Side-chain swaps in a nanobody against a glycoside hydrolase family 2 domain-containing protein

Target sequence: MVIKVLAAESDLTAASNVGNATLVRLYNGHSAVSVITRKDSGGNVIGSATVLNGAVEVFEKNATDTLTASAGGASVKVVKIAFTR

Starting nanobody, numbered sequentially along the chain: QVKLQESGGGLVQPGGSLRLSCASSVPIFRFYYMGWYRQAPGKQRELVAGIDNDGYTDYADSVKGRFTISRDDAKNTVFLQMNSLTTEDTAVYYCNADSVEGDEYKDYWGQGTQVTVSS

Structure prediction before any mutation:
Amino acid sequence: MVIKVLAAESDLTAASNVGNATLVRLYNGHSAVSVITRKDSGGNVIGSATVLNGAVEVFEKNATDTLTASAGGASVKVVKIAFTR
Amino acid sequence: QVKLQESGGGLVQPGGSLRLSCASSVPIFRFYYMGWYRQAPGKQRELVAGIDNDGYTDYADSVKGRFTISRDDAKNTVFLQMNSLTTEDTAVYYCNADSVEGDEYKDYWGQGTQVTVSS
Repeated sequence: MVIKVLAAESDLTAASNVGNATLVRLYNGHSAVSVITRKDSGGNVIGSATVLNGAVEVFEKNATDTLTASAGGASVKVVKIAFTR
Repeated sequence: QVKLQESGGGLVQPGGSLRLSCASSVPIFRFYYMGWYRQAPGKQRELVAGIDNDGYTDYADSVKGRFTISRDDAKNTVFLQMNSLTTEDTAVYYCNADSVEGDEYKDYWGQGTQVTVSS
């Protein structure tokens, strides 16, 4: 799986749609687990996922959906991507 | 049982200011993120401002520079200071708080407070 990185990484210190990304690469650099919650733009919860320290996840979402980190958001890195296949 | 109660809404003229409060029945350090949403008539609810338990803040583009979110952990309250109000800010404003309890995500909503900006 090959990804195209489309922006600079940023922290997840607040609710963010990650530059209106439909695909987000997330790295949890926090020293413990962080629960990543996806909400639509109206604040309705769509779902959440537990992400271990040091783990990388790729999330698909609607462009305006936001992600939040339950812990260590300053060390949770996110970036807009696309798959090249 | 966690309860969030908004207050401070009302009628204000354009250019005026209001300060909204969201009082929590439990200490707010239990929430990793708290936010204000608003819903205008005929529109979908939208995020206005948020604050995490480390004090990092974020704002919708439409309110940047005019609104300020803050927290007072001693009072278990989050505030939204709204300055330079316009008729486009007329909406019901809702407080929302996020927590993780036993590794399960939970959120809480207040009942809302009406803000009306009218000349």

All structures and binding effects described here are computed, and none has been measured.

Trial 1. The swap is D52E in the nanobody's CDR2, where the aspartate only grazes T13 in a target loop. Predicted affinity falls, and the starting design remains the parent. The variant has no reliably modelled binding pose, so its contacts cannot be read. Glutamate keeps the charge and adds a methylene, which suggests that extra length is hard to accommodate here.

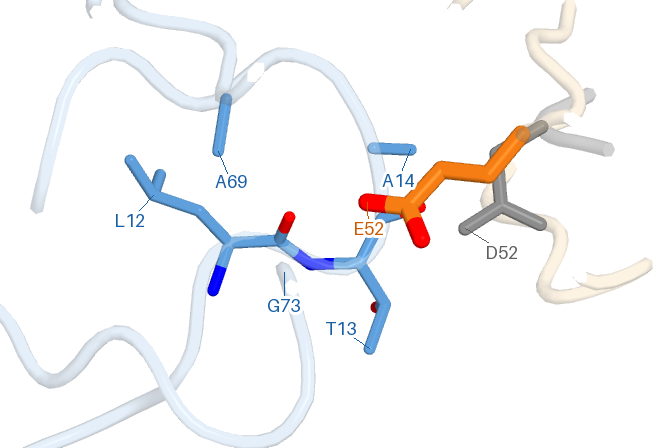
D52E near target T13, A14 and A69, with the old side chain in gray, the new one in orange and target residues in blue. The close-ups each come from a single predicted structure, whose polar contacts are dashed; the text counts only contacts that most of the models share.

Trial 2. D52S puts serine in place of the same aspartate at the edge of target T13. Predicted affinity rises sharply, and this design becomes the parent. S52 brushes T13 as lightly as aspartate did, while Y32 in the nanobody's CDR1 gains a hydrogen bond to target T68. Taken with the glutamate result, this suggests that a small, neutral side chain lets the neighboring loops settle better against the target.

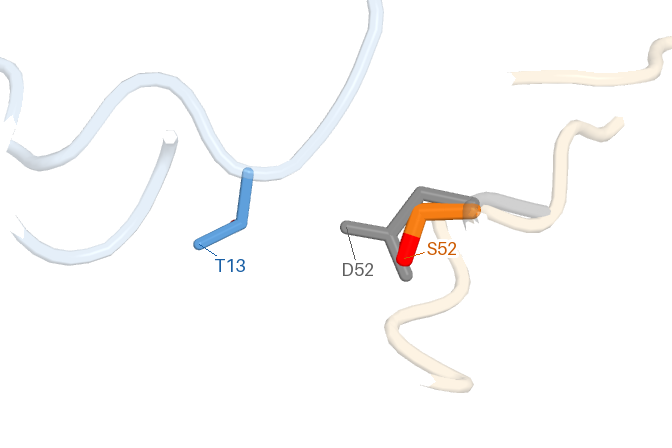
D52S beside target T13.

Trial 3. D58N changes a CDR2 aspartate that rests against target A14. Predicted affinity rises, and the swap joins D52S in the parent. N58 lies against both A14 and A15 and hydrogen-bonds to the A15 backbone. Elsewhere, framework L47 gains a backbone-to-backbone hydrogen bond with target S41, while the nanobody's Y33 loses its bond to the A15 backbone and its Y105 loses one to target K39. A neutral amide, able to donate as well as accept hydrogen bonds, probably suits this alanine-bearing loop better than a carboxylate.

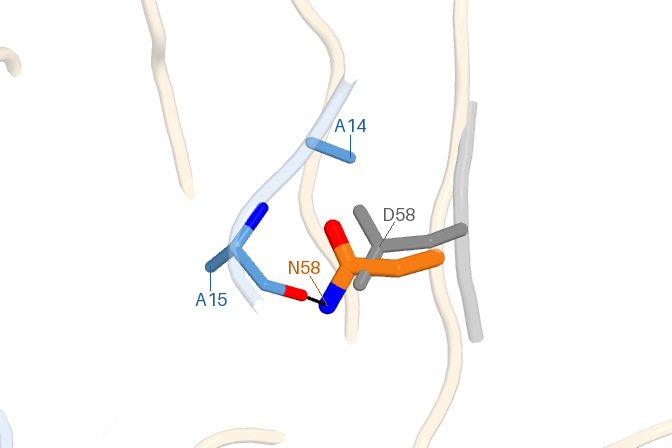
D58N with target A14 and A15.

Trial 4. V100D and Y105F are made together in CDR3. V100 contacts target V35, and Y105 lies across target T37 and V45. Predicted affinity falls steeply, so neither is kept. D100 sits against target S70 and hydrogen-bonds to it, F105 retains the tyrosine's partners, and the nanobody's Y32 gains a hydrogen bond to T37. Trading a nonpolar contact for a partly buried charge at position 100 is a plausible cost, but the two swaps cannot be separated.

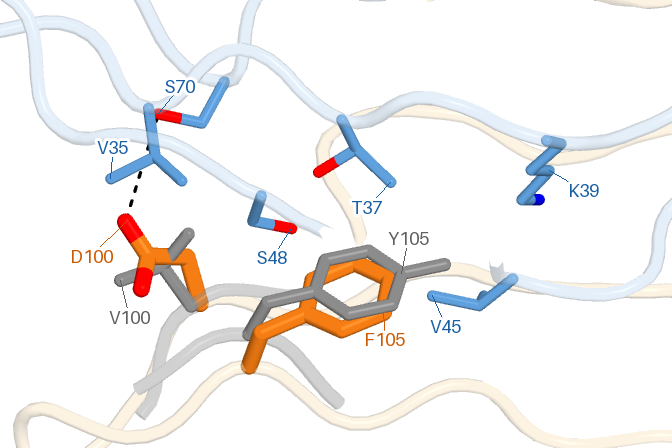
V100D and Y105F with target V35, T37, V45 and S70.

Trial 5. D98H replaces the CDR3 aspartate that forms a salt bridge with K39 on a target strand. The result is a large fall in predicted affinity, and the parent stands. H98 touches target T37 and K39 without pairing charges, and the nanobody's D107 takes up a salt bridge to the lysine. That substitute evidently does not compensate, which suggests that K39 is best met by a carboxylate from position 98.

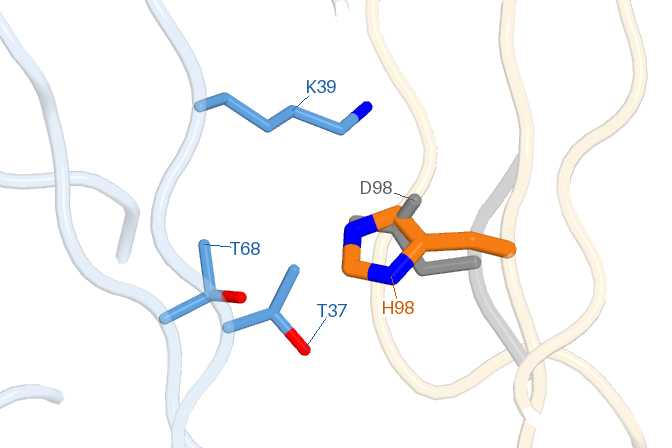
D98H with target T37, K39 and T68.

Trial 6. T57A in CDR2 is paired with Y105E in CDR3. T57 has only a glancing contact with target A14, whereas Y105 covers target T37 and V45. Predicted affinity falls a long way, and both swaps are dropped. A57 remains at the fringe of A14. E105 touches and hydrogen-bonds to T37 but leaves V45, which the nanobody's D107 now contacts, and its Y32 also bonds to T37. Placing a charge on this partly nonpolar surface is the likelier problem, though this pair alone cannot establish that.

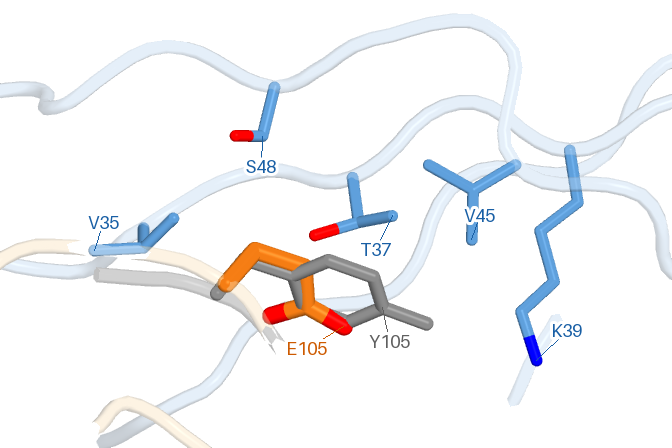
Y105E with target V35, T37 and V45.

Trial 7. Y32F and Y33G alter adjacent CDR1 tyrosines. In the parent, Y32 lies against target A69 and S70, and Y33 against target A14, A15 and T68. Predicted affinity falls heavily, and the parent is unchanged. F32 keeps the same partners, but G33 makes no lasting contact. The bond between nanobody L47 and target S41 disappears, while the one between nanobody Y105 and target K39 returns. Removing the ring at position 33 probably leaves a gap in the interface, although Y32F may share the cost.

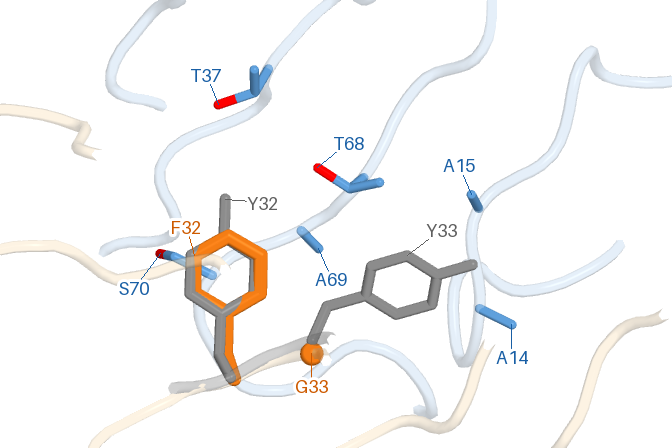
Y32F and Y33G with target A14, A15, T68, A69 and S70.

Trial 8. D54E lengthens a CDR2 aspartate that has no persistent contact with the target. Predicted affinity is essentially unchanged, and the parent keeps D54. The glutamate also stays clear of the target. The same swap was costly at position 52, but here the added methylene presumably has open solvent around it.

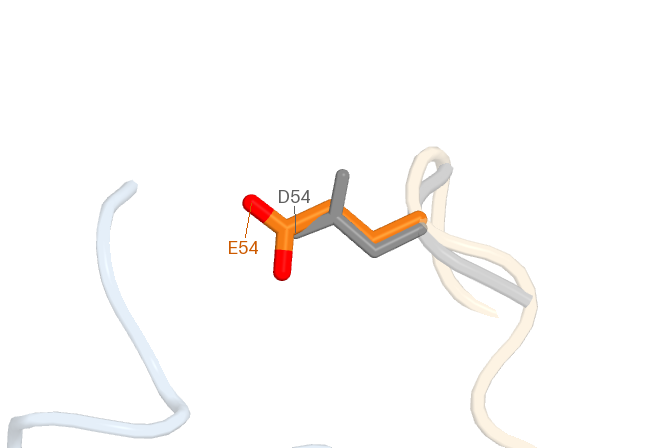
D54E, with no target residue near enough to be drawn.

Trial 9. D107N neutralizes a CDR3 aspartate that skims target G43 and V45. Predicted affinity holds about level, and the swap is not carried forward. N107 settles more fully against V45, and the nanobody's Y32 gains a hydrogen bond to target T37. Neither brings a clear benefit, and the charge at position 107 appears dispensable in this parent.

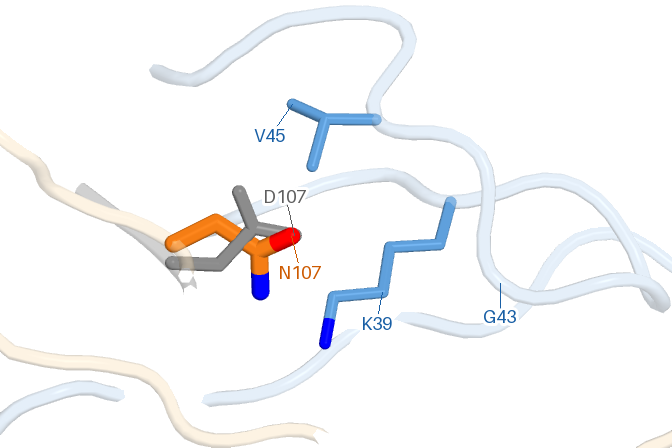
D107N with target K39, G43 and V45.

Trial 10. Y33F is combined with D107N. Y33 contacts target A14, A15 and T68, while D107 lies at the margin of target G43 and V45. Predicted affinity falls sharply, and the pair is discarded. F33 keeps A15 and T68 but loses A14. As in trial 9, N107 rests on V45 and the nanobody's Y32 bonds to target T37. Since D107N alone makes little difference, the loss most likely comes from removing the hydroxyl at position 33.

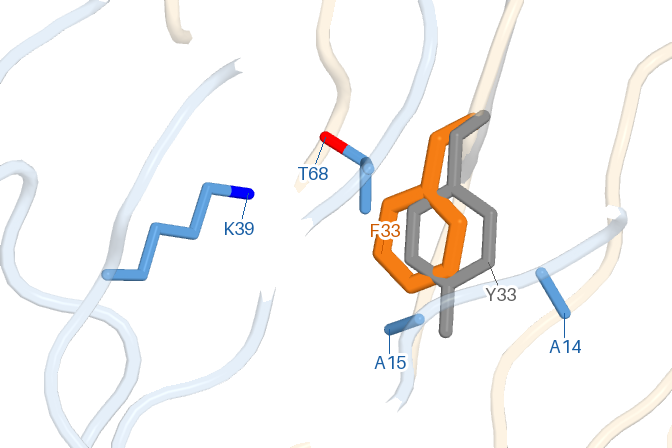
Y33F with target A14, A15 and T68.

Trial 11. Y56W in CDR2 and Y105D in CDR3 replace tyrosines on different parts of the interface. Y56 leans on target T13, and Y105 on target T37 and V45. A steep fall in predicted affinity follows, and neither swap is kept. The model cannot place this variant on the target with confidence. Tryptophan may be too bulky beside T13, or a short, charged aspartate may cover the T37 and V45 surface poorly, and either could be enough.

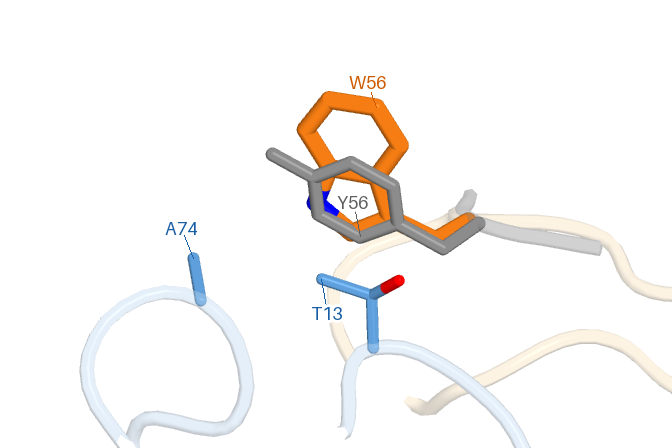
Y56W with target T13 and A74.

Trial 12. Y105E is now made alone, replacing the ring that spans target T37 and V45. Predicted affinity again falls by a wide margin, leaving the parent as it is. E105 contacts and hydrogen-bonds to T37 but no longer reaches V45, and nanobody L47 loses its backbone bond to target S41. This swap is thus sufficient for a loss like that in trial 6, and the effect of T57A remains unknown. The new hydrogen bond probably cannot repay the cost of stripping water from a carboxylate beside the target's valines.

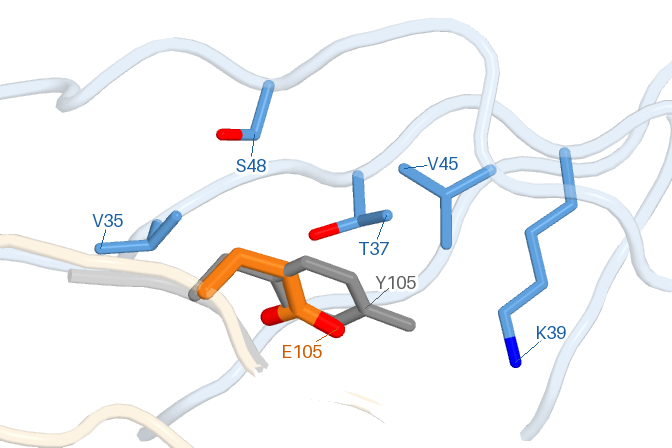
Y105E with target V35, T37, K39 and V45.

Trial 13. Y33F is made by itself, removing only the hydroxyl from the tyrosine that contacts target A14, A15 and T68. Predicted affinity falls markedly, and Y33 stays. F33 holds on to A15 alone. This supports the reading of trial 10: the hydroxyl seems to help seat the ring between the target's A14 loop and T68 strand. The parent shows no hydrogen bond from Y33 to the target, however, so the contacts only partly explain the size of the loss.

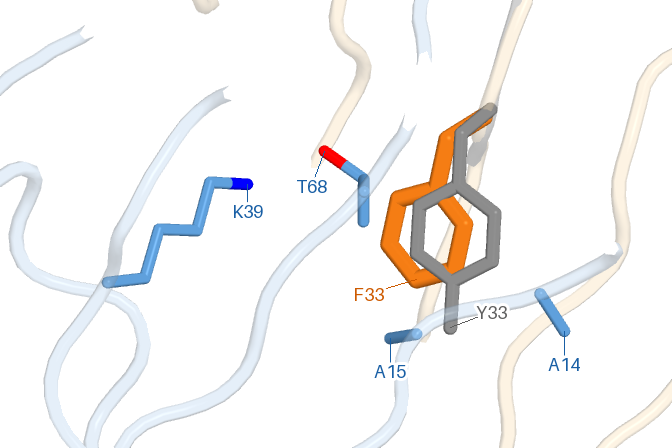
Y33F with target A14, A15, K39 and T68.

Trial 14. N96I and D98R change the CDR3 residues that engage target K39, N96 through a hydrogen bond and D98 through a salt bridge. Predicted affinity falls far below the parent's, and both are dropped. No dependable pose emerges. Isoleucine has no side-chain group to accept a hydrogen bond, and arginine would bring a positive charge toward the lysine. Both are plausible penalties, consistent with trial 5, but their shares are unknown.

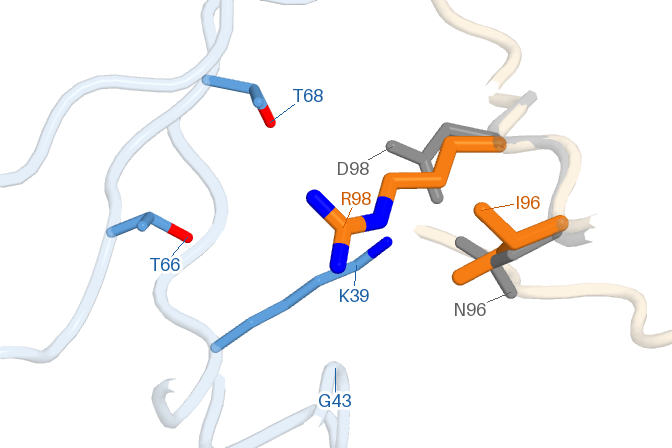
N96I and D98R laid onto the parent's pose, with target K39, G43, T66 and T68.

Trial 15. D103L and Y105I are made together in CDR3. D103 has no stable target contact, and Y105 rests on target T37 and V45. Predicted affinity rises, and both swaps enter the parent. L103 reaches target V33 and V35, and I105 also lies against V35, which the nanobody's V100 gives up. Nanobody D107 gains a salt bridge to target K39 and a contact with V45. The loop seems to rearrange so that aliphatic side chains cover the target's valines while shedding a charge, but neither swap can be credited alone.

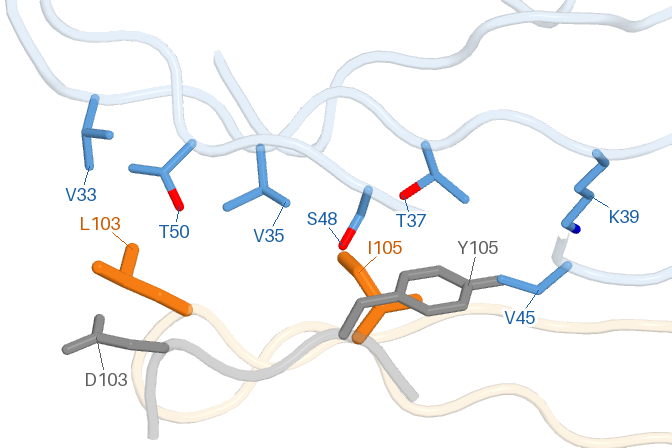
D103L and Y105I with target V33, V35, T37 and V45.

Trial 16. D107S shortens the CDR3 aspartate that, in the new parent, pairs with target K39 and contacts target V45. Predicted affinity hardly moves, and the parent retains D107. S107 only brushes those residues, and nanobody L103 loses its contacts with target V33 and V35. The contacts do not explain why so little changes. N96 and D98 may already satisfy the lysine, and the result cautions against attributing the gain in trial 15 to the L103 contacts or the added salt bridge.

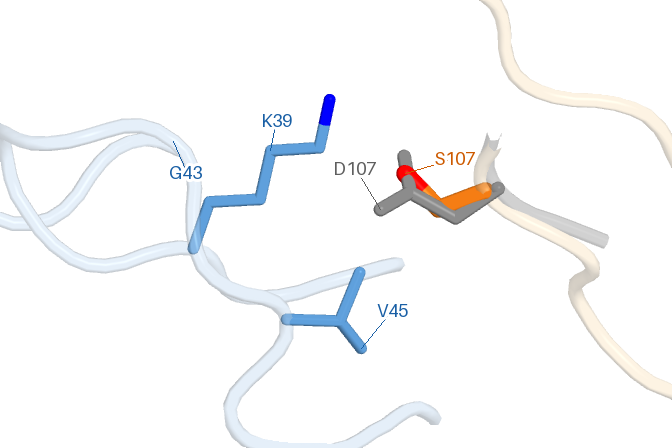
D107S with target K39, G43 and V45.

Trial 17. Y33R puts arginine in place of the CDR1 tyrosine lying against target A14, A15 and T68. Predicted affinity falls steeply, and the swap is not kept. The variant's pose is too uncertain to interpret. A flexible, charged side chain is probably a poor match for this small, uncharged patch. Together with the glycine and phenylalanine variants, this suggests that the position needs both the ring and its hydroxyl.

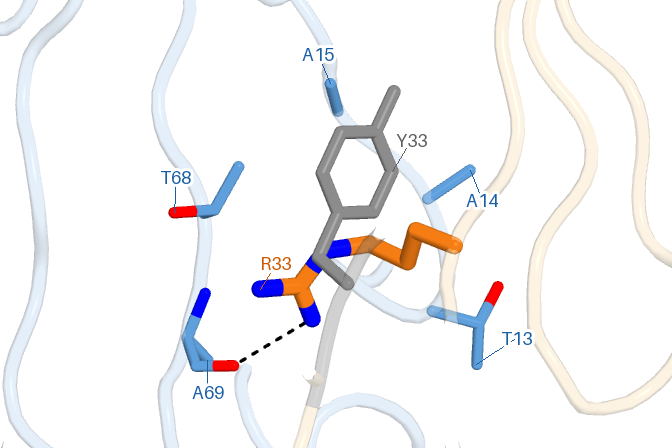
Y33R with target A14, A15, T68 and A69.

The best design overall is the one from trial 15, carrying D52S, D58N, D103L and Y105I. Its predicted affinity is far above that of the starting nanobody, and its interface is modelled with confidence.

Final sequence: QVKLQESGGGLVQPGGSLRLSCASSVPIFRFYYMGWYRQAPGKQRELVAGISNDGYTNYADSVKGRFTISRDDAKNTVFLQMNSLTTEDTAVYYCNADSVEGLEIKDYWGQGTQVTVSS

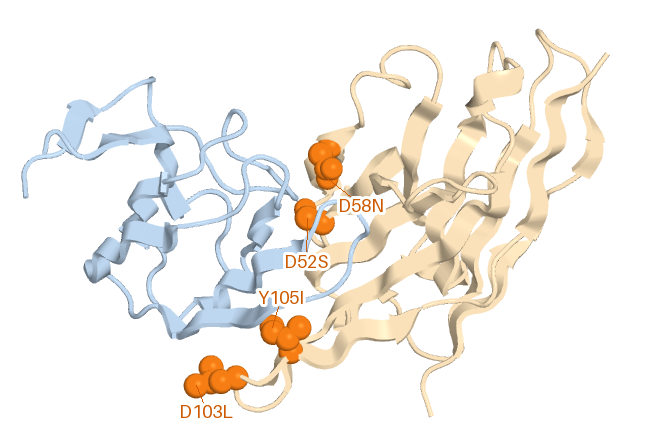
The final complex, with the target in pale blue, the nanobody in pale orange and the side chains that differ from the start as orange spheres.

On the target loop from T13 to A15, the predictions favor uncharged partners: tyrosine at nanobody position 33, a small residue such as serine at 52, and asparagine at 58 to bond with the A15 backbone. Target K39 is best served by the aspartate at nanobody position 98, with N96 hydrogen-bonding alongside it. Over target V33 and V35, the predictions favor aliphatic CDR3 side chains, with the evidence applying to L103 and I105 as a pair.

Other contacts complete the modelled interface without having been tested individually. Nanobody Y32 and V100 meet the target around S70, and Y56 meets target T13. Framework Y37, R45, L47 and W109 hold the target loop from S41 to N44, partly through its backbone. Nanobody positions 54 and 107 tolerate the swaps tried there.

The predictions argue against replacing the nanobody's Y33, even with phenylalanine, against losing the carboxylate at 98, and against acidic side chains at 52, 58 or 105. An added hydrogen bond is not enough to recommend a swap, particularly when it brings a charge onto the target's valine-rich surface.